Researcher: The target is a eukaryotic peptidylprolyl isomerase: MGVTKEILAAGDGPAPTKGATVTVHCTGYGKDNDLQQKFWSTKDPGQEPFAFRVGLGQVIKGWDEGVLGMKLGEKARLTCSPDYAYGAGGFPAWGYPFFFYCPNSTLIFEIEVLKIE

The starting nanobody, numbered sequentially along its chain, is: QVQLQESGGGLVQAGGSLRLSCAVSGSTYGINVVDWYRQAPGKQRELVASLLMLNITDYADSVKGRFTITRDNAKNTVYLQMNSLKPEDTAVYYCHALNTYPDENGRYPDYWGQGTQVTVSS

This is the structural model for those sequences.
């Protein structure tokens, strides 16, 4: 199951090599097990694009595998199964029922690659 | 493999501030959650603040608006800024880290620091 990718807008040029710094915009969905409900976005007030080195375990597994194949300017929807997100024995939701993650949650991330360096 | 070292605890008067530090060393591959817990004498350990990847944060209701969790990736250090401290914030504060990559048995390794004492006098 893992991570699946749906391309929403094509990108250009080569995908990042392992260890490259990738900067993205991202919107996350899956609040309260509702894949239509946003829980967070880099576009929210006070947030900013997120940068990380891909393929080095600096992000959840679904991102490390899914973003590694994404080109500059590409927009994609990554669907991350629980074991590619925060898992069954991972981070419990803060205060039931109001935290946006439950155990064994599938999460969706809409990601746009802004920079690869 | 992962070592967590807390610092910054101490004695402070009510209304004061402290900043706790959690230095993370060793193999950090897959560490995508760093939390602060606290345990007051005779109480169970409780979650205070969480920092997920993407700088997503959440807080216990008792500390919202007073505590802020942040990260300095260059120093591999997570901070807990504690403002407007109250005597009920007196506790040992523990740093906790979680690996979100499951091991071969389907388990998620986690790690604890030794704790740092915070005492808030009235």
């Amino acid at each position: 199951m893992g991570v699946t990718k749906e391309i929403l807008a094509a990108g250009d040029g080569p995908a990042p090599t392992k260890g490259a710094t990738v900067t993205v915009h991202c919107t996350g969905y899956g609040k309260d097990n509702d894949l239509q409900q946003k829980f967070w976005s880099t576009k929210d007030p006070g947030q900013e694009p997120f940068a990380f080195r891909v393929g080095l375990g600096q992000v959840i597994k679904g991102w490390d595998e899914g973003v590694l194949g994404m080109k500059l300017g590409e927009k994609a929807r990554l669907t991350c199964s629980p074991d590619y997100a925060y898992g069954a024995g991972g981070f419990p939701a803060w205060g039931y029922p109001f935290f946006f993650y439950c155990p064994n949650s599938t999460l969706i991330f809409e990601i746009e690659v802004l920079k690869i360096e | 493999q992962v070592q967590l070292q807390e610092s910054g605890g101490g004695l402070v008067q009510a209304g004061g501030s402290l900043r706790l530090s959690c230095a993370v060393s060793g193999s950090t591959y897959g560490i995508n959650v760093v939390d602060w817990y606290r345990q007051a004498p005779g109480k169970q350990r409780e979650l205070v603040a969480s920092l997920l990847m993407l700088n997503i944060t959440d807080y216990a209701d008792s500390v919202k608006g007073r505590f802020t969790i942040t990260r300095d990736n260059a120093k591999n250090t997570v901070y807990l800024q504690m403002n407007s401290l109250k005597p009920e914030d007196t506790a040992v504060y523990y740093c906790h880290a979680l690996n979100t990559y499951p091991d071969e048995n389907g388990r998620y390794p986690d790690y604890w620091g030794q704790g740092t004492q915070v005492t808030v006098s009235s």

Modeller: All structures and changes in binding here are predictions, not measurements.

Researcher: What does L52G/I56R/Y108R do to the nanobody?

Modeller: It is predicted to bind far more weakly. In the binder's CDR2 loop, Leu52 lies against target Tyr86 and Phe91, and Ile56 against target Phe39, Trp40 and Phe100. The variant has no reliable pose, but removing one hydrophobic side chain and putting a charge in place of the other probably suits this aromatic surface poorly.

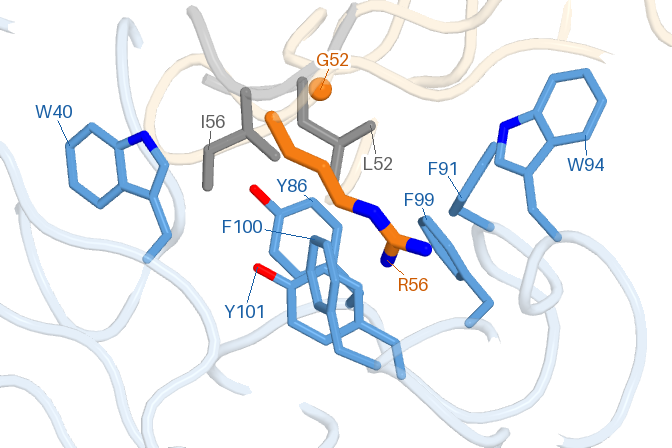
I56R and L52G overlaid on the parent's pose near target Trp40, Tyr86 and Phe91, with old side chains gray, new ones orange and target residues blue. Only one of the repeated predictions is pictured each time, with dashes for its possible hydrogen bonds; the text goes by what most predictions agree on, which may be fewer bonds.

Researcher: And L52F/M53I/I56M, which keeps all three positions hydrophobic?

Modeller: That ranks far worse, with no dependable placement. Binder Met53 originally reaches target Val59, Ile60, Trp63 and Phe109. Hydrophobicity alone seems insufficient for CDR2, so side-chain shape may matter too.

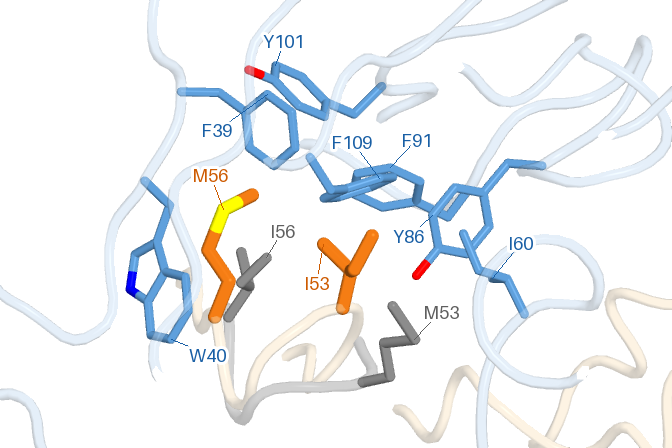
M53I and I56M near target Phe39, Trp40, Ile60 and Phe109.

Researcher: How does I31F/L54R/Y108F fare?

Modeller: Predicted affinity decreases sharply. Binder Leu54 sits against target Trp40, Phe50 and Trp63, where arginine's charge could be costly to bury. Binder Ile31 only grazes target Gly57, while binder Tyr108 meets target Gly87 and Ala88. Their replacements' contacts are uncertain.

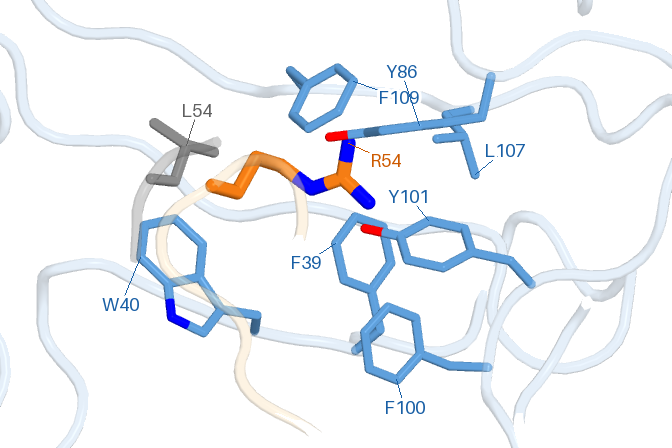
L54R overlaid on the parent's pose near target Trp40, Tyr86 and Phe109.

Researcher: What about I31W/D58N/Y101R?

Modeller: It is predicted to bind much worse, and its pose is unresolved. Binder Ile31 and Asp58 make little contact, but Tyr101 in CDR3 rests on target Ile60 and Lys61 and hydrogen-bonds to target Asp64 and the Val59 backbone. Disturbing that arrangement is a plausible cost.

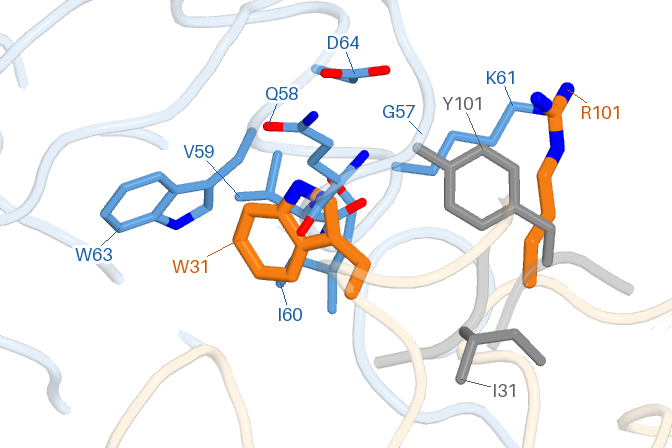
Y101R and I31W overlaid on the parent's pose near target Gly57, Val59, Lys61 and Asp64.

Researcher: What happens with G30Q/L52I/D58N?

Modeller: The variant ranks far worse and cannot be placed reliably. Gly30 in CDR1 forms a backbone-to-backbone hydrogen bond with target Gly57. Glutamine might disfavor the backbone shape involved, and isoleucine branches differently from binder Leu52, but the effects cannot be separated.

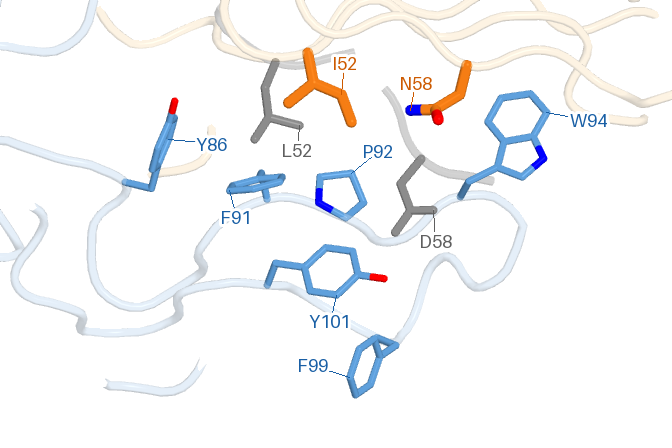
L52I and D58N near target Tyr86, Phe91 and Phe99.

Researcher: And D35F/L54P/Y101K?

Modeller: Together they are predicted to weaken binding greatly. Binder Asp35 only brushes target Phe91, whereas binder Leu54 and Tyr101 are well engaged. Lysine may be unwelcome beside target Lys61, though without a trustworthy pose no single swap can be blamed.

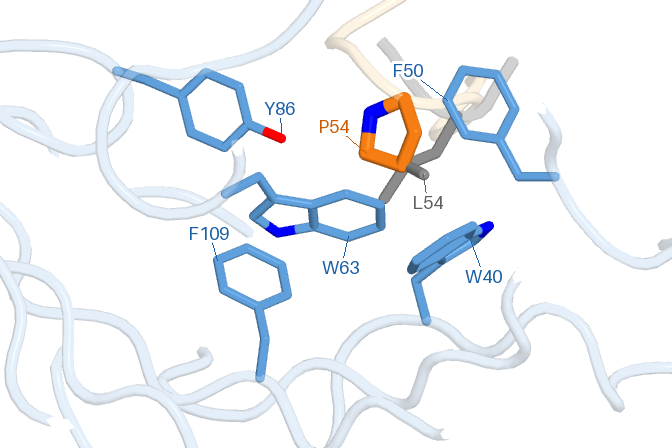
L54P near target Trp40, Phe50 and Trp63.

Researcher: How about G30N/L54F/I56L?

Modeller: Predicted affinity decreases steeply, leaving the new contacts unclear. The swaps replace the glycine bonded to target Gly57 and reshape two side chains touching target Trp40. Phenylalanine suits aromatic neighbors chemically, but may be too bulky here.

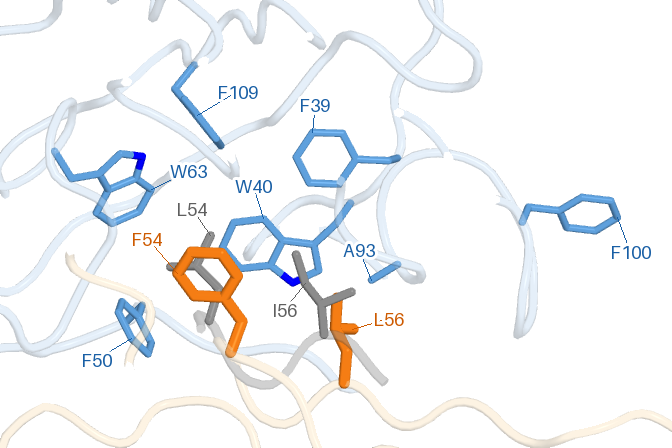
L54F and I56L near target Phe39, Trp40, Phe50 and Trp63.

Researcher: What does S50N/L52I/Y101W give?

Modeller: It ranks worse. Binder residue 50 trades a glancing contact with target Phe91 for packing against Trp94, binder Ile52 retains target Tyr86 and Phe91, and binder Asn55 gains target Phe50. Binder Trp101 still bonds to the target's Val59 backbone but loses the Asp64 bond and Ile60 packing, which may outweigh those gains.

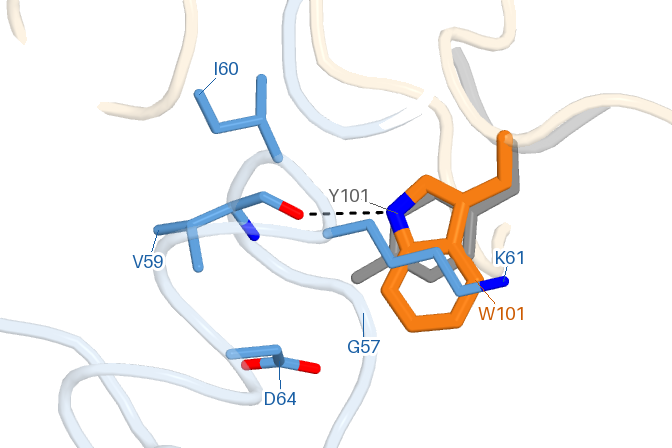
Y101W near target Val59, Ile60, Lys61 and Asp64.

Researcher: And T28V/S50T/Y101F?

Modeller: This variant is predicted to bind far more weakly, with no settled pose. Binder Thr28 and Ser50 scarcely reach the target. Phenylalanine lacks the hydroxyl of binder Tyr101, so losing the bond to target Asp64 is a reasonable suspicion.

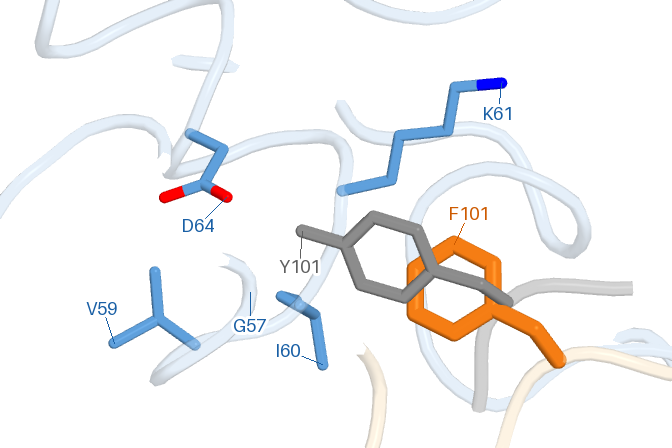
Y101F near target Val59, Lys61 and Asp64.

Researcher: Where does Y29Q/S50P/L54Y land?

Modeller: It ranks far worse. Tyr29 in CDR1 lies along target Leu56 and Gly57, and glutamine removes its ring. Proline could distort the start of CDR2, and tyrosine could crowd target Trp40 and Trp63, but the structure is too uncertain to tell.

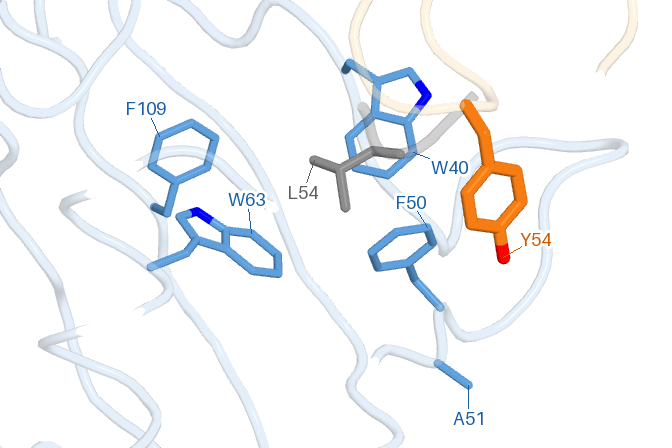
L54Y overlaid on the parent's pose near target Trp40, Phe50 and Trp63.

Researcher: What about L54R/I56V/L98A?

Modeller: These swaps are predicted to weaken binding severely, and no convincing complex emerges. Arginine again brings charge to a position facing target aromatics, while valine shortens the side chain against target Phe39 and Trp40; both might contribute. Binder Leu98 only skims target Gly90 beforehand.

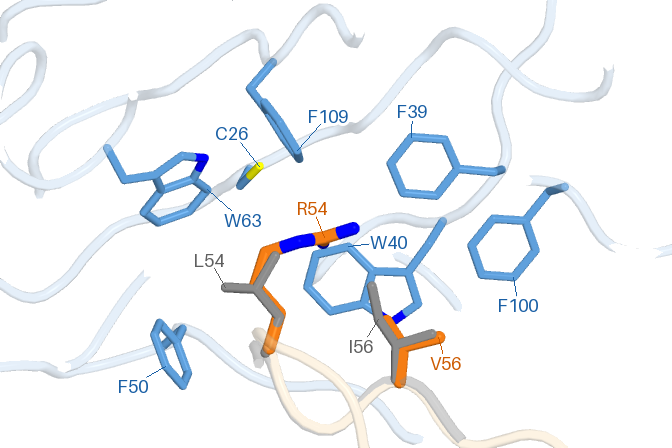
L54R and I56V overlaid on the parent's pose near target Phe39, Trp40 and Trp63.

Researcher: How does S50R/L54P/Y59A fare?

Modeller: It is predicted to bind more tightly and becomes the parent sequence. Binder Arg50 packs against target Phe91 and Phe98, where serine hardly reached Phe91. Binder Pro54 keeps leucine's contacts with target Trp40, Phe50 and Trp63, and binder Ala59 just brushes target Phe98. Binder Met53 gains a backbone hydrogen bond to target Tyr86 but leaves Val59 and Ile60, while binder Val33 loses target Tyr86.

Arginine's long, flat-ended side chain can lie along aromatic rings, which may help. Since L54P also appears in a much weaker variant, the combination seems to matter.

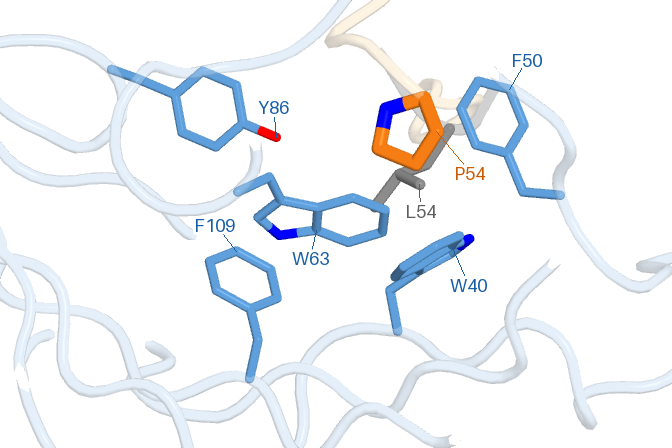
L54P with target Trp40, Phe50, Trp63 and Tyr86.

Researcher: On that parent sequence, what does G30K/D35L/T100P do?

Modeller: Predicted affinity decreases greatly, and the pose becomes uncertain. Binder Gly30 bonds to target Gly57, binder Thr100 leans on target Tyr86, and binder Asp35 has no lasting contact. Losing glycine and adding proline could restrict the shapes of CDR1 and CDR3.

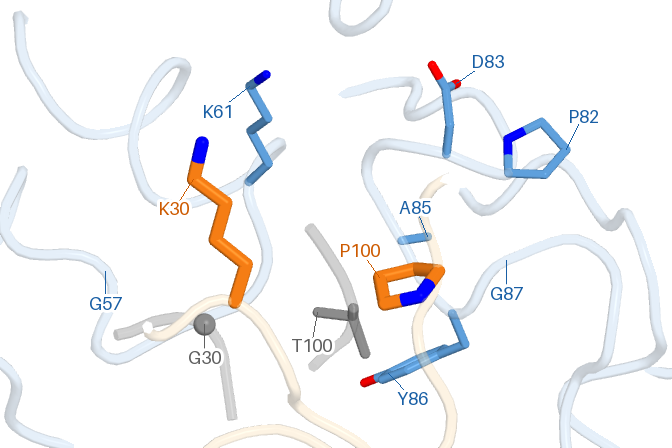
T100P and G30K near target Gly57 and Tyr86.

Researcher: And L52I/I56V/A59L?

Modeller: It ranks far worse, without a credible pose. Binder Leu52 now meets target Tyr86 and Phe100, and binder Ile56 meets target Phe39, Trp40 and Phe99. Even conservative swaps may spoil that fit, although the larger residue near target Phe98 could also be responsible.

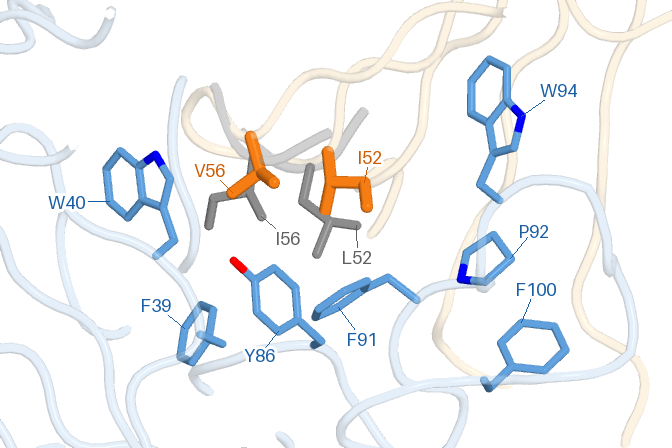
L52I and I56V near target Phe39, Trp40, Tyr86 and Phe100.

Researcher: What happens with T28Y/G30Y/N32R?

Modeller: The variant is predicted to bind much worse. Binder Asn32 hydrogen-bonds to the backbone of target Val59 and Ile60, while binder Thr28 and Gly30 sit by target Gly57. Three larger side chains probably hinder this close approach, though their placement is unknown.

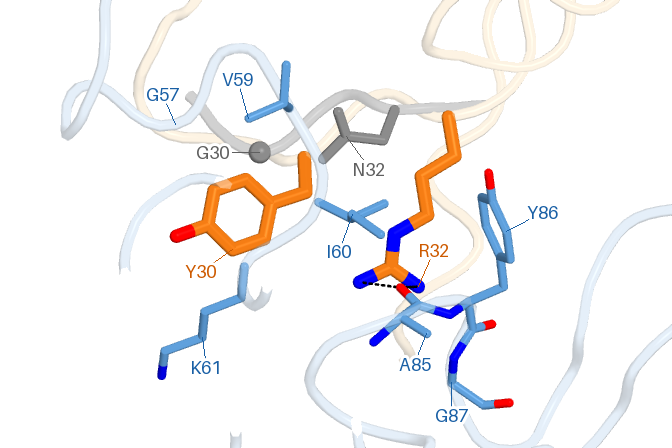
N32R and G30Y near target Gly57, Val59 and Ile60.

Researcher: How about V33R/P54M/Y101L?

Modeller: That is predicted to weaken binding sharply, with no clear binding mode. Binder Val33, against target Phe91, becomes long and charged, and binder Pro54 gives up its rigid ring. Leucine also cannot make tyrosine's side-chain bond to target Asp64. Any of these could contribute.

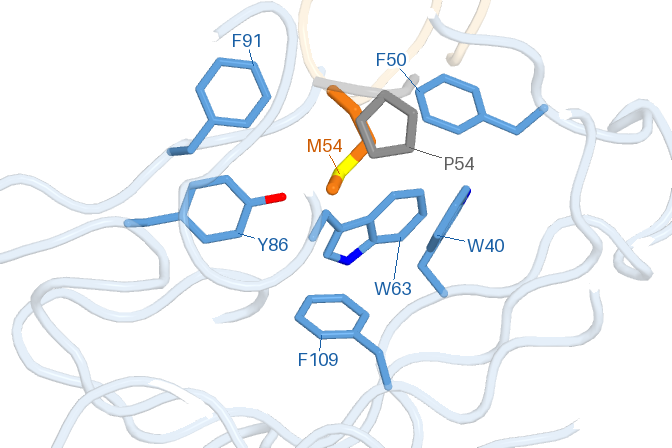
P54M near target Trp40, Phe50 and Trp63.

Researcher: What does L52W/L98D/Y101V give?

Modeller: It ranks far worse. Binder Trp52 adds target Phe91 to its partners, but binder Asp98 loses leucine's contact with that ring. Binder Val101 loses both of tyrosine's hydrogen bonds and merely grazes target Asp83. The pose shifts, breaking CDR1's bonds to target Gly57 and Val59. New contacts, including binder Arg71 with the target's Gln58 backbone, apparently do not compensate.

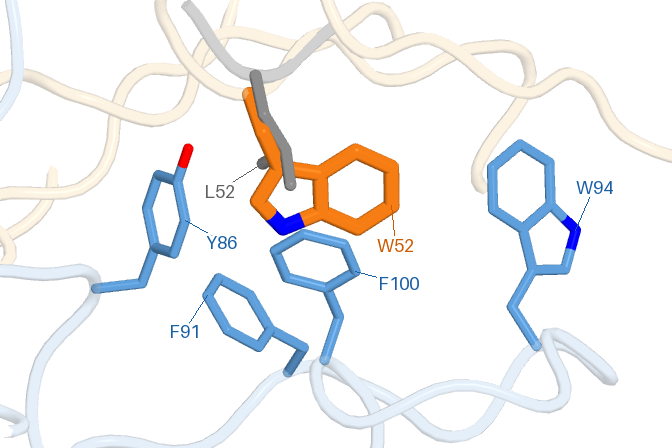
L52W near target Tyr86, Phe91 and Phe100.

Researcher: And Y29F/V34F/N55S?

Modeller: Predicted affinity increases, and this becomes the parent sequence. Binder Ser55 hydrogen-bonds to target Trp40 and Gln47, which asparagine only brushed. Binder Phe29 keeps target Leu56 and Gly57, and binder residue 34 has no stable contact before or after. Binder Asn32 gains target Tyr86, while binder Tyr108 loses its bond to the target's Ala88 backbone. Serine's new bonds are a plausible explanation, but no variant isolates them.

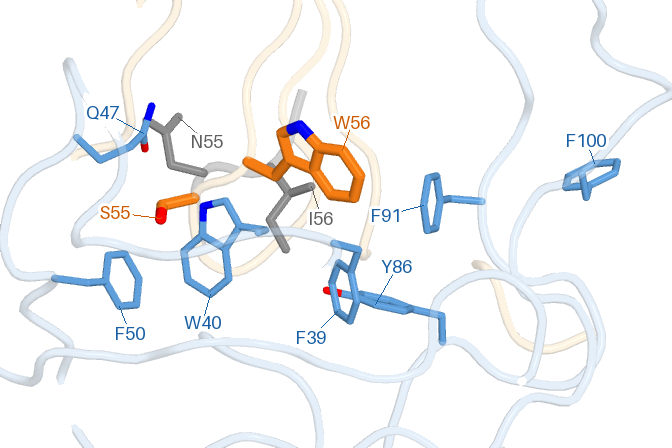
I56W and N55S near target Trp40 and Gln47.

Researcher: That comparison skips N55S/I56W/D58M, which comes just before it. How does that fare against the S50R/L54P/Y59A parent sequence?

Modeller: It is predicted to bind far more weakly, has no reliable pose and is not kept. Tryptophan may overfill the space binder Ile56 occupies beside target Phe39 and Trp40, and methionine may disturb binder Asp58's contacts with target Phe98 and Phe99. N55S therefore does not guarantee the predicted gain seen with Y29F/V34F/N55S.

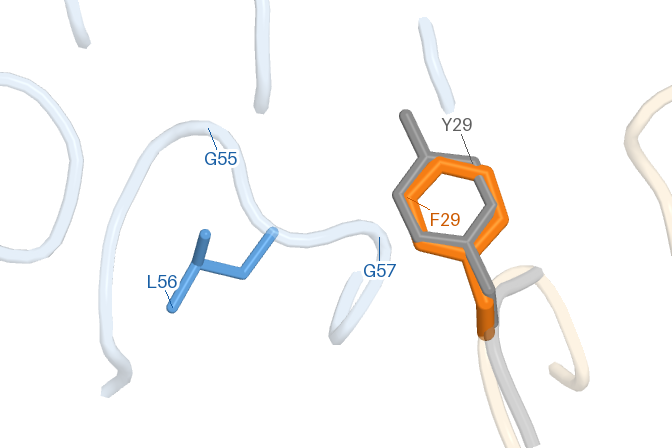
Y29F near target Gly55, Leu56 and Gly57.

Researcher: Which design ranks best overall?

Modeller: The one carrying Y29F/V34F/S50R/L54P/N55S/Y59A ranks far better than the start and has a confidently predicted interface. Its sequence is: QVQLQESGGGLVQAGGSLRLSCAVSGSTFGINVFDWYRQAPGKQRELVARLLMPSITDAADSVKGRFTITRDNAKNTVYLQMNSLKPEDTAVYYCHALNTYPDENGRYPDYWGQGTQVTVSS

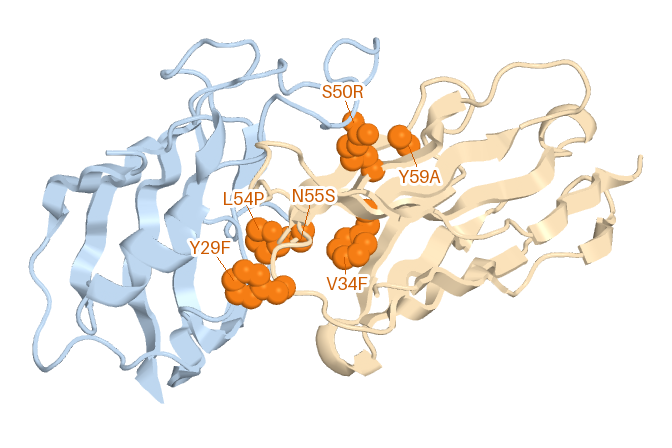
The final complex, with the target pale blue, the binder pale orange and side chains that differ from the start as orange spheres.

Researcher: What does this target want from a binder?

Modeller: The predictions favor closely fitted hydrophobic side chains in CDR2: Leu52 against target Tyr86, Phe99 and Phe100, compact Pro54 against target Trp40, Phe50 and Trp63, and Ile56 against target Phe39, Trp40 and Phe100. Beside them, they favor a small polar Ser55 bonding to target Trp40 and Gln47, and a long Arg50, which ends up against target Phe99.

Along target residues 56 to 64, they favor an aromatic ring at binder position 29, backbone-directed hydrogen bonds from binder Gly30 and Asn32, and binder Tyr101 for both packing and hydrogen bonding.

They argue against replacing binder Gly30, Leu52, Ile56 or Tyr101, even with similar residues, and against charged or bulky residues at binder position 54. Every variant combines three swaps, so these preferences remain inferences about individual positions.